Student: I'm looking at the HTH merR-type domain-containing protein from Holzapfeliella floricola, possibly one domain of a longer protein, and a nanobody meant to bind it. Both chains are numbered straight along the sequences shown, so these aren't standard antibody numbers.
Target sequence: MDEIKQRKSQPLLKISIVMELTGLTARQIRYYEDQKLINVYRTKGKQRLYSLNQVDILLIIKQHLSDGFNIEDIRAYFDSQKRQKKAVNDKQARRLLFDEMMNNSPFGSSNQHY
Starting nanobody: EVQLVESGGGLVQAGDSLRLSCTASGRTSFILFMAWFRQAPGKEREFVSVIRGATGLADYADSVRGRFSISADSAKNTVYLQMNSLKPEDTAVYYCAVKLVDIDNDGFSEDSIDHWGQGTQVTVSS
What is this target, and where does the nanobody sit?

Tutor: MerR-type proteins are typically transcription regulators that bind DNA through a helix-turn-helix. Everything we say here about structure and binding is computed, and none of it has been measured.

The site is mostly helical. Its greasy part includes the target's Ile57, Leu59, Ile60, Ile74, Tyr77 and Phe78. Around that lie polar and charged groups: Asn53, Asp56, His64, Lys82 and Lys85. In the starting model, the nanobody's Phe30 (CDR1) and Val101 and Ile103 (CDR3) cover greasy surface. Its Arg52 (CDR2) pairs with the target's Asp56, while Asp102, Asp104 and Asp114 (CDR3) pair with the two lysines.

Student: The first mutant combines Leu32Tyr in CDR1, Arg52Asp in CDR2 and Asp106Gly in CDR3. What did the old residues do?

Tutor: Leu32 lightly touches the target's Asn53, Asp56, Ile57 and Ile60. Arg52 forms a salt bridge with Asp56 and a hydrogen bond to Asn53, though it also sits near Lys8, a like charge. Asp106 packs against Asn53 and hydrogen-bonds to it through its backbone. The mutant is predicted to bind far more weakly, so the start remains the best design so far. The model finds no reliable placement, so there are no new contacts to read. Asp52 would probably repel Asp56, but three mutations share the blame.

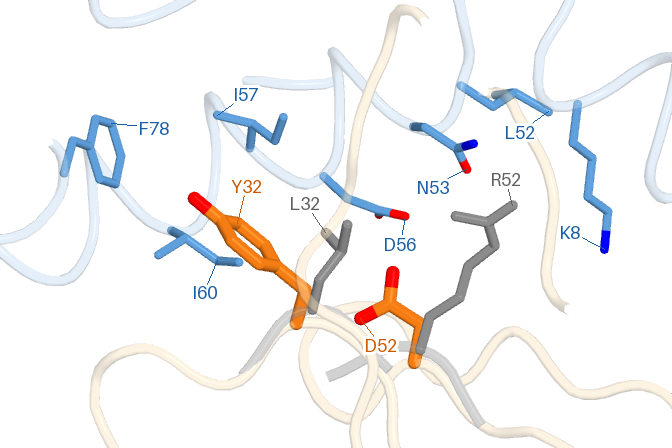
Leu32Tyr and Arg52Asp laid onto the earlier design's pose, old side chains gray, new ones orange and target residues blue, including Asn53, Asp56 and Ile60. Throughout, dashed lines are the polar contacts of just the one model drawn; a bond that most other predictions lack is treated as absent in the text.

Student: Next is Gly107Glu alone, in CDR3, again on the starting design.

Tutor: Gly107 only grazes the target's Ser9 and Asn53. The mutant is a better predicted binder, so Glu107 is carried forward. The contacts don't say why: Glu107 grazes the same two residues, and the nanobody's Ser29 even loses a side-chain hydrogen bond to His64.

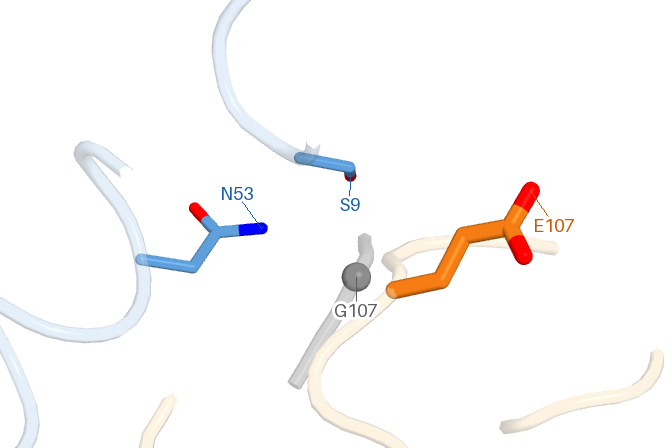
Gly107Glu beside the target's Ser9 and Asn53.

Student: Now Leu32Phe with Arg52His, on the design carrying Glu107.

Tutor: Leu32 packs on the target's Asp56 here, and Arg52 keeps its salt bridge to Asp56 and hydrogen bond to Asn53. This mutant is predicted to diminish binding badly, and it is dropped. Phe32 actually gains neighbors, packing on Asn53, Asp56 and Ile57. His52 keeps only a hydrogen bond to Asp56, and Ala54 loses its contact there. The weaker polar link at position 52 is a plausible cause, though the pair can't be separated.

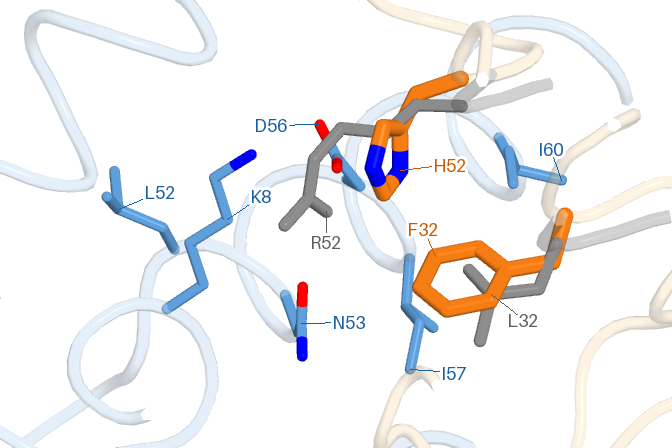
Leu32Phe and Arg52His near the target's Asn53, Asp56 and Ile57.

Student: What about Thr55Asp by itself, in CDR2?

Tutor: Thr55 makes slight contact with the target's Asp56 and Leu59. In silico, the mutant underperforms by a wide margin, so Thr55 stays. No dependable pose comes out of the model. The likely trouble is a second negative charge brought up to Asp56.

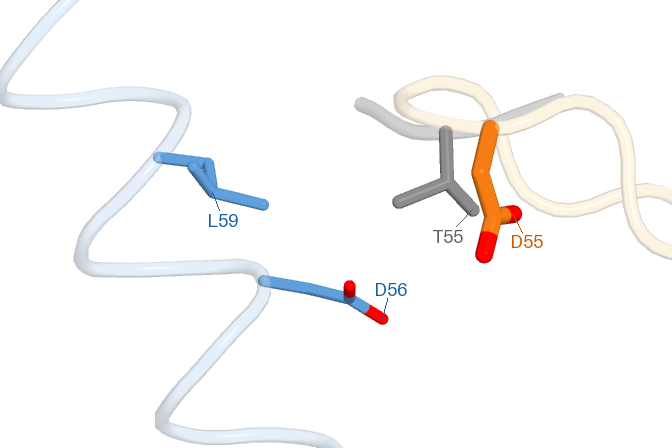
Thr55Asp near the target's Asp56 and Leu59.

Student: The next mutant has Phe30Leu in CDR1, plus Leu100Lys and Val101Ile in CDR3.

Tutor: Phe30 packs on the target's Ile60, His64, Ile74, Tyr77 and Phe78. Leu100 brushes Tyr77 and Gln81, and Val101 packs on Ile57, Ile60 and Phe78. Together the changes are expected to reduce affinity, and the best design so far is unchanged.

Leu30 loses Ile60 and Phe78. Lys100 packs on Tyr77. Ile101 trades Ile57 for Tyr77 and adds backbone hydrogen bonds to Tyr77 and Gln81. Asp104 gains a salt bridge to Lys85 but loses its hydrogen bond to Asn39. With gains and losses mixed, the smaller, non-aromatic Leu30 is only one possible culprit.

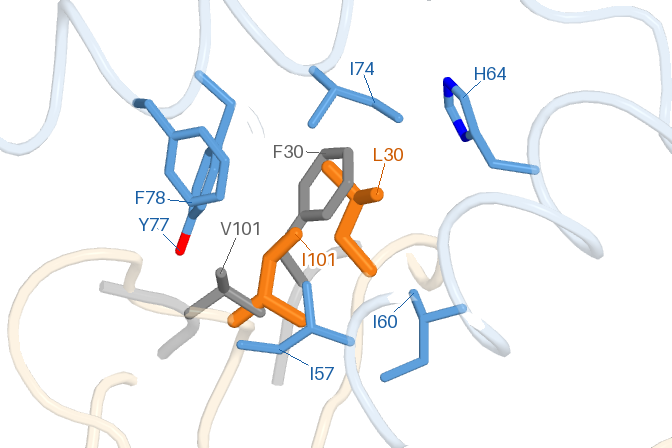
Phe30Leu and Val101Ile around the target's Ile60, Tyr77 and Phe78.

Student: Then Ala54Pro alone, in CDR2.

Tutor: Ala54 packs on the target's Asp56, Leu59 and Ile60. The mutant is a poorer predicted binder and isn't kept. Pro54 touches the same three residues, yet the whole pose shifts and Asp104 loses its hydrogen bond to Asn39. Proline's stiff backbone may be behind the shift; the local contacts alone wouldn't predict the loss.

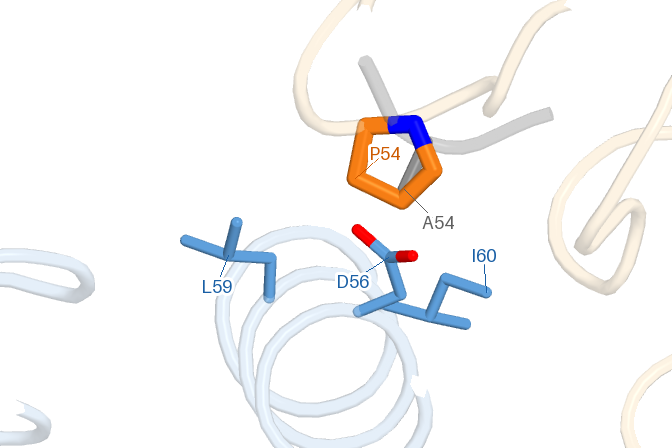
Ala54Pro against the target's Asp56, Leu59 and Ile60.

Student: Arg52Lys comes next. It keeps the positive charge, so is that enough?

Tutor: Arg52 still has its salt bridge to the target's Asp56 and its hydrogen bond to Asn53. Even this mild swap is predicted to weaken binding greatly, so Arg52 remains. The model gives no trustworthy pose for Lys52. Since charge is preserved, the larger arginine head, with more hydrogen-bonding groups, probably matters too.

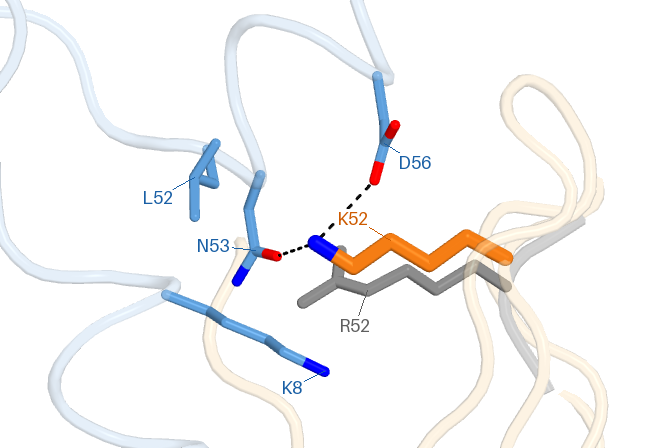
Arg52Lys near the target's Lys8, Asn53 and Asp56.

Student: Now a triple: Phe30Trp in CDR1, with Ala54Ile and Thr55Leu in CDR2.

Tutor: Phe30 covers the target's Ile60, His64, Ile74, Tyr77 and Phe78. Ala54 packs on Asp56, Leu59 and Ile60, and Thr55 barely reaches Asp56 and Leu59. The mutant outperforms the best design so far in silico and replaces it, with all three mutations carried forward.

Trp30 keeps all five of its predecessor's neighbors. Ile54 holds Leu59 and Ile60 but leaves Asp56. Leu55 packs on Val55, Asp56 and Leu59 and adds a backbone hydrogen bond to Asp56. Larger greasy side chains plausibly suit this surface, but the credit is shared.

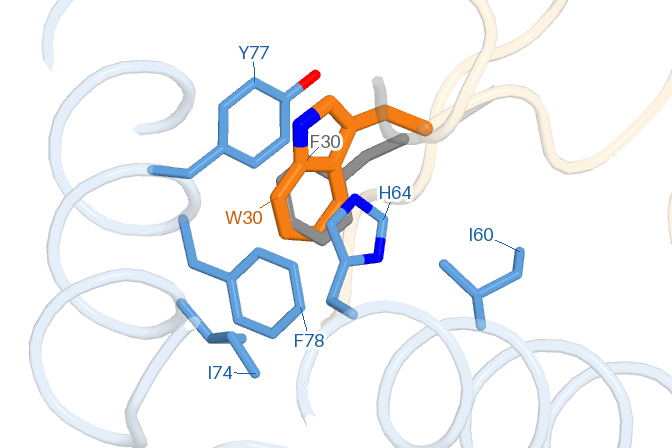
Phe30Trp around the target's Ile60, His64, Ile74, Tyr77 and Phe78.

Student: On that new design, Leu32Gly is joined by Lys99Gln in CDR3.

Tutor: Leu32 packs on the target's Asp56 and Ile57, while Lys99 has no lasting contact. The double mutant is predicted to bind much more weakly, and it is set aside. Gly32 just grazes Asp56, and Gln99 touches nothing steadily. Leu55 also loses its packing and backbone hydrogen bond to Asp56. Glycine has no side chain to fill the space, but this pair doesn't show how much each mutation costs.

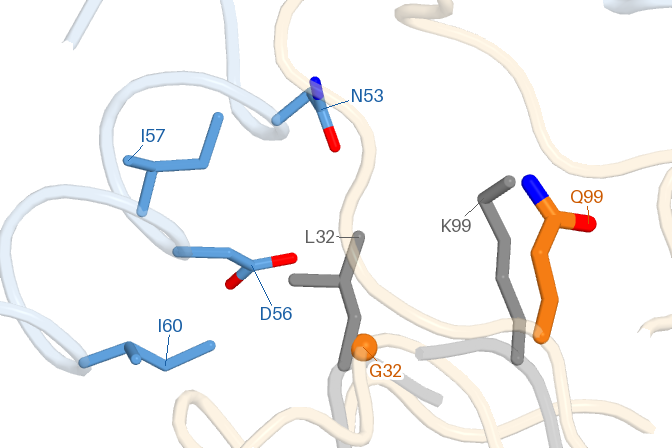
Leu32Gly and Lys99Gln, with the target's Asp56 and Ile57 among the residues drawn.

Student: What if Trp30 goes back to Phe, alongside Asp111Ser in CDR3?

Tutor: Trp30 packs on the target's Ile60, His64, Ile74, Tyr77 and Phe78; Asp111 has no steady partner. Affinity is expected to fall, so Trp30 and Asp111 both stay. Phe30 now reaches only His64, Tyr77 and Phe78, and Ser111 contacts nothing steadily. The smaller ring may cover less greasy surface, though Asp111Ser can't be cleared.

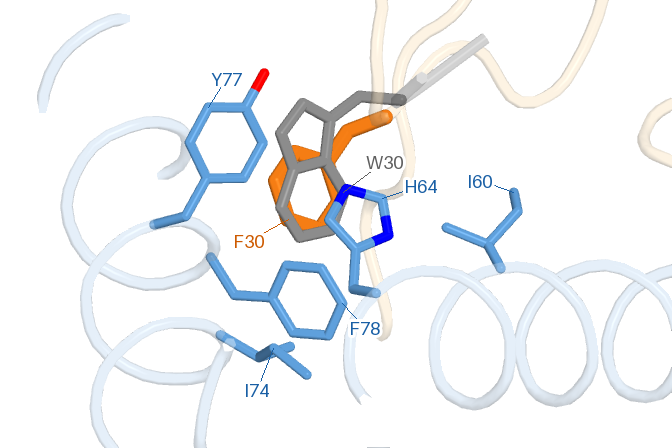
Trp30Phe near the target's Ile60, Ile74 and Phe78.

Student: Can we see Leu32Gly without its earlier companion?

Tutor: Yes, with the same starting contacts to the target's Asp56 and Ile57. Alone, it is still a poorer predicted binder, and Leu32 is retained. Gly32 grazes Asp56, the pose shifts, and Leu55 again loses its packing and backbone hydrogen bond there. New contacts appear elsewhere, including a salt bridge from Asp59 to the target's Arg7, without rescuing the prediction. Lost side-chain bulk is the simplest explanation.

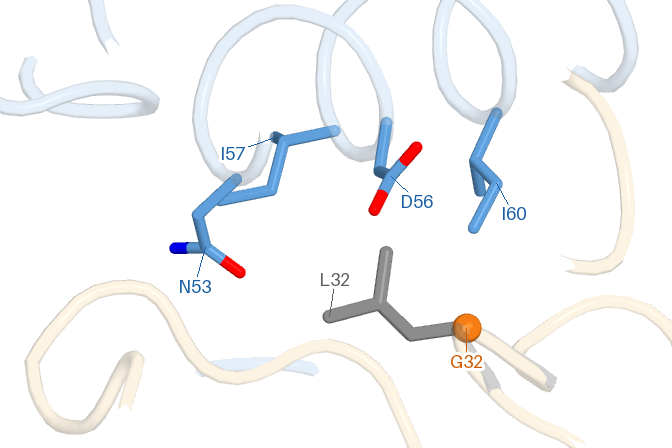
Leu32Gly near the target's Asp56, Ile57 and Ile60.

Student: The next mutant has Ser29Arg in CDR1, Asp59Asn in CDR2 and Val101Leu in CDR3.

Tutor: Ser29 hydrogen-bonds to the target's His64, Asp59 skims Lys5, and Val101 packs on Ile57, Ile60 and Phe78. The combination is predicted to cut binding severely, and none of it is kept.

Arg29 packs on His64 and Phe69 without the old hydrogen bond, and Asn59 has no steady contact. Leu101 keeps its neighbors, adds Tyr77, and gains backbone hydrogen bonds to Tyr77 and Gln81. But the pose moves, and Trp30 loses Ile60 and Phe78. That disruption may outweigh the gains; which mutation starts it is unclear.

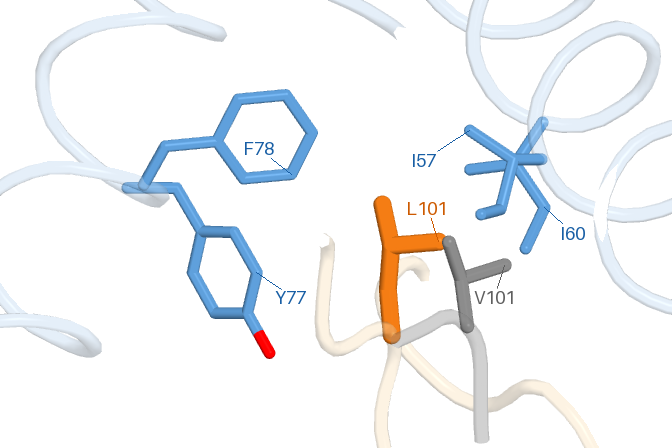
Val101Leu against the target's Ile57, Ile60, Tyr77 and Phe78.

Student: And Lys99Gln on its own?

Tutor: Lys99 has no steady contact with the target. Even so, the mutant underperforms the best design so far in silico, and Lys99 stays. Gln99 has no steady contact either. Val101 gains Tyr77 and Ile103 gains Ile57, while Leu55 loses its backbone hydrogen bond to Asp56. That mixture doesn't really explain the result.

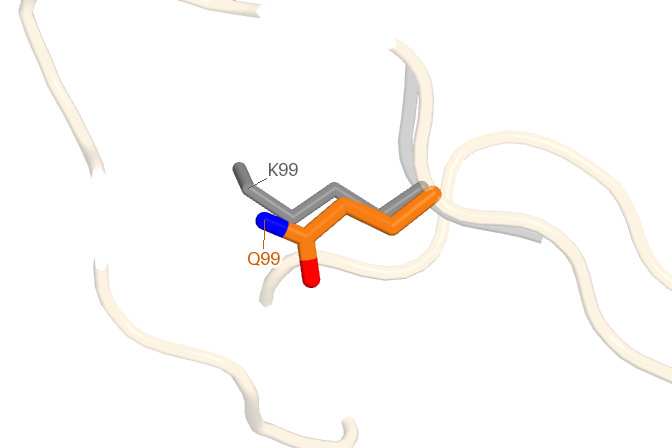
Lys99Gln, with no target residue close enough to be drawn.

Student: Now Asp59His, a single mutation in CDR2.

Tutor: Asp59 makes only a light contact with the target's Lys5. The change is predicted to diminish binding, so Asp59 remains. His59 packs on Ile4 instead, and Leu55 loses Val55. Giving up a negative charge near a lysine could contribute.

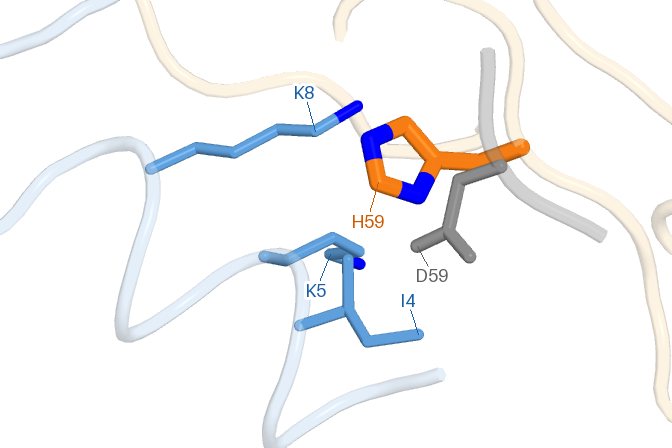
Asp59His near the target's Ile4, Lys5 and Lys8.

Student: Next, Ser29Leu in CDR1 and Asp102Trp in CDR3.

Tutor: Ser29 hydrogen-bonds to the target's His64, and Asp102 forms a salt bridge with Lys85. The mutant is a far poorer predicted binder and goes no further. It yields no pose firm enough to interpret. Neither replacement can restore the old polar link, since leucine is greasy and tryptophan uncharged, but the two effects are entangled.

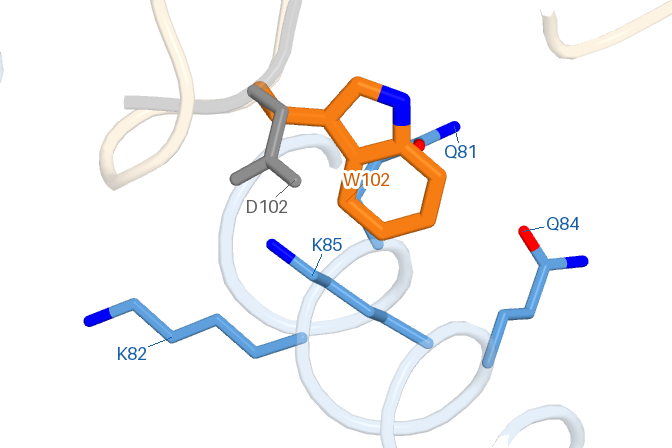
Asp102Trp near the target's Gln81, Lys82 and Lys85.

Student: Then Arg52His again, this time with Val101Leu and Asp102Tyr.

Tutor: Arg52 bonds to the target's Asp56 and Asn53, Val101 covers Ile57, Ile60 and Phe78, and Asp102 pairs with Lys85. Affinity is expected to drop sharply, and the best design so far stands. Again the model settles on no clear pose. Tyr102 lacks the charge to pair with Lys85, and Arg52 is gone too, so lost charge pairing is a reasonable suspicion.

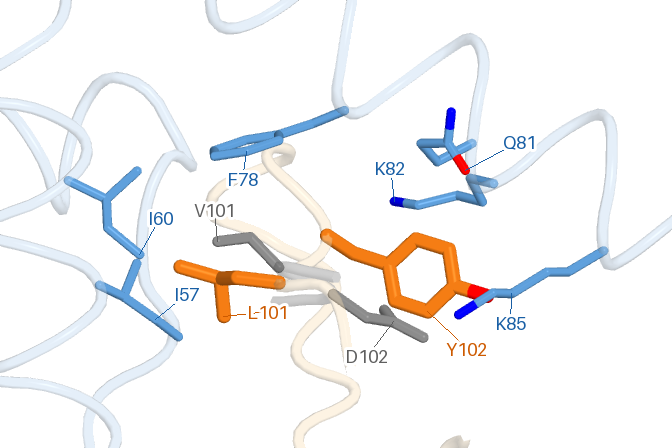
Val101Leu and Asp102Tyr laid onto the earlier design's pose, near the target's Ile60, Phe78 and Lys85.

Student: What of Ile31Ser in CDR1, Ile54Glu in CDR2 and Leu100Ile in CDR3?

Tutor: Ile31 lightly touches the target's Ile60, Ile54 packs on Leu59 and Ile60, and Leu100 brushes Tyr77. Together these mutations are predicted to weaken binding heavily, and all are rejected. No convincing arrangement emerges. A charged Glu54 facing greasy residues is the likeliest problem, though not an isolated one.

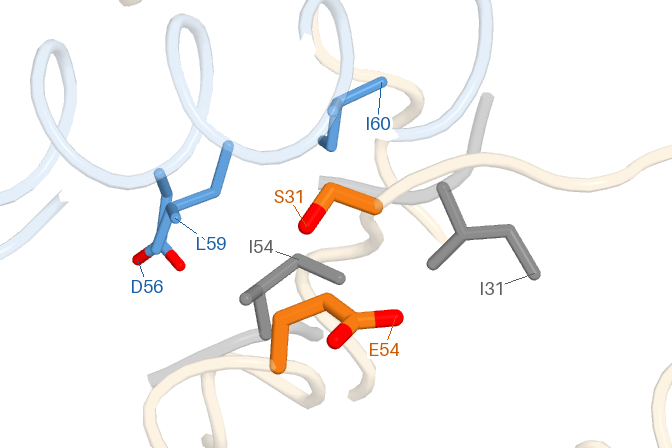
Ile31Ser and Ile54Glu laid onto the earlier design's pose, near the target's Asp56, Leu59 and Ile60.

Student: Now Leu32Asn in CDR1 with Asp104Tyr in CDR3.

Tutor: Leu32 packs on the target's Asp56 and Ile57, and Asp104 has a salt bridge with Lys82. This mutant is predicted to boost binding, and it becomes the best design so far, with both mutations kept.

Asn32 packs on Ile60 instead. Tyr104 gives up the salt bridge but packs on Phe78 and Lys82 and hydrogen-bonds to Asp79. Ile103 gains Ile57, while Leu55 loses Val55 and both its links to Asp56. Tyrosine's mix of aromatic surface and polar group may suit this edge, but the share owed to Asn32 is unknown.

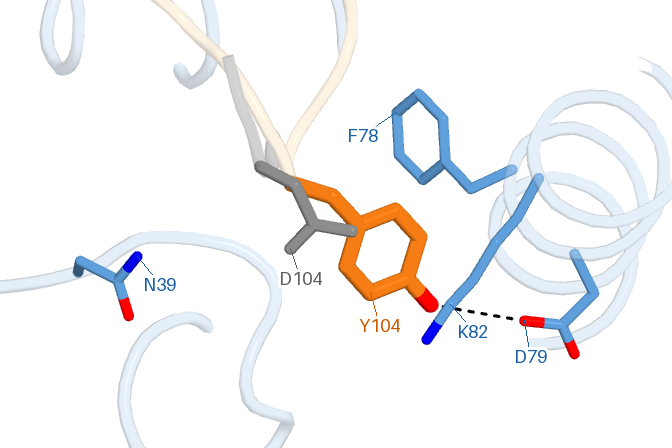
Asp104Tyr near the target's Asn39, Phe78, Asp79 and Lys82.

Student: So which design comes out on top?

Tutor: That last one. It carries Phe30Trp, Leu32Asn, Ala54Ile, Thr55Leu, Asp104Tyr and Gly107Glu, and is predicted to bind far more tightly than the start.
Final nanobody: EVQLVESGGGLVQAGDSLRLSCTASGRTSWINFMAWFRQAPGKEREFVSVIRGILGLADYADSVRGRFSISADSAKNTVYLQMNSLKPEDTAVYYCAVKLVDIYNDEFSEDSIDHWGQGTQVTVSS

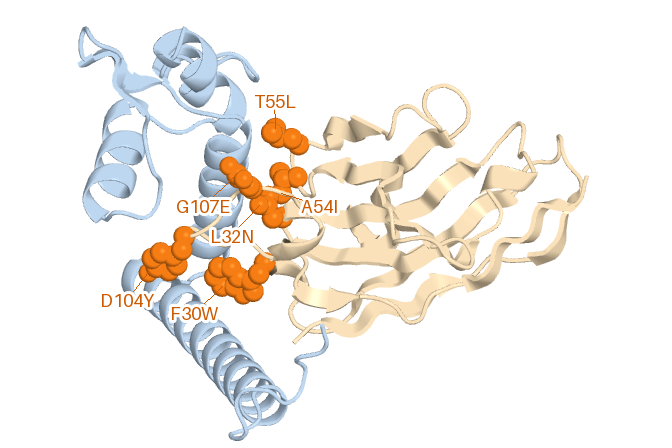
The whole final complex, target pale blue and nanobody pale orange, with side chains that differ from the start as orange spheres.

Student: What does this target want from a binder, then?

Tutor: The predictions favor greasy bulk over the target's greasy patch, framed by well-placed polar and charged groups.

At position 30, they favor a large aromatic. Trp arrived in a successful trio, and the mutants with Leu or Phe there did worse, though always with other changes. Val101 and Ile103 cover the same patch. Ile and Leu at 101 appeared only in losing combinations, so keeping Val is the cautious choice.

Arg52 has the firmest case. Lys failed alone, and Asp and His failed in company, so neither positive charge nor a hydrogen bond to Asp56 seems sufficient.

At 54 and 55, greasy Ile and Leu came in with the winning trio. Avoid Pro at 54 and Asp at 55, which each failed alone; Glu at 54 failed in a group.

Asp102 and Asp114 pair with Lys85 in the final model. Both mutants that replaced Asp102 did far worse, but neither isolates it. Tyr104 looks useful beside Phe78, Asp79 and Lys82. Ser29 is worth keeping for its hydrogen bond to His64, with the same caution about combined mutations.

Position 32 is subtler: Gly alone hurts, Asn succeeded alongside Tyr104, and the aromatics were tried only with Arg52 replaced, so they remain unjudged. Finally, keep Asp59 and Lys99, whose single replacements did worse, and Glu107, which helped alone. For Lys99 and Glu107, the contacts don't tell us why.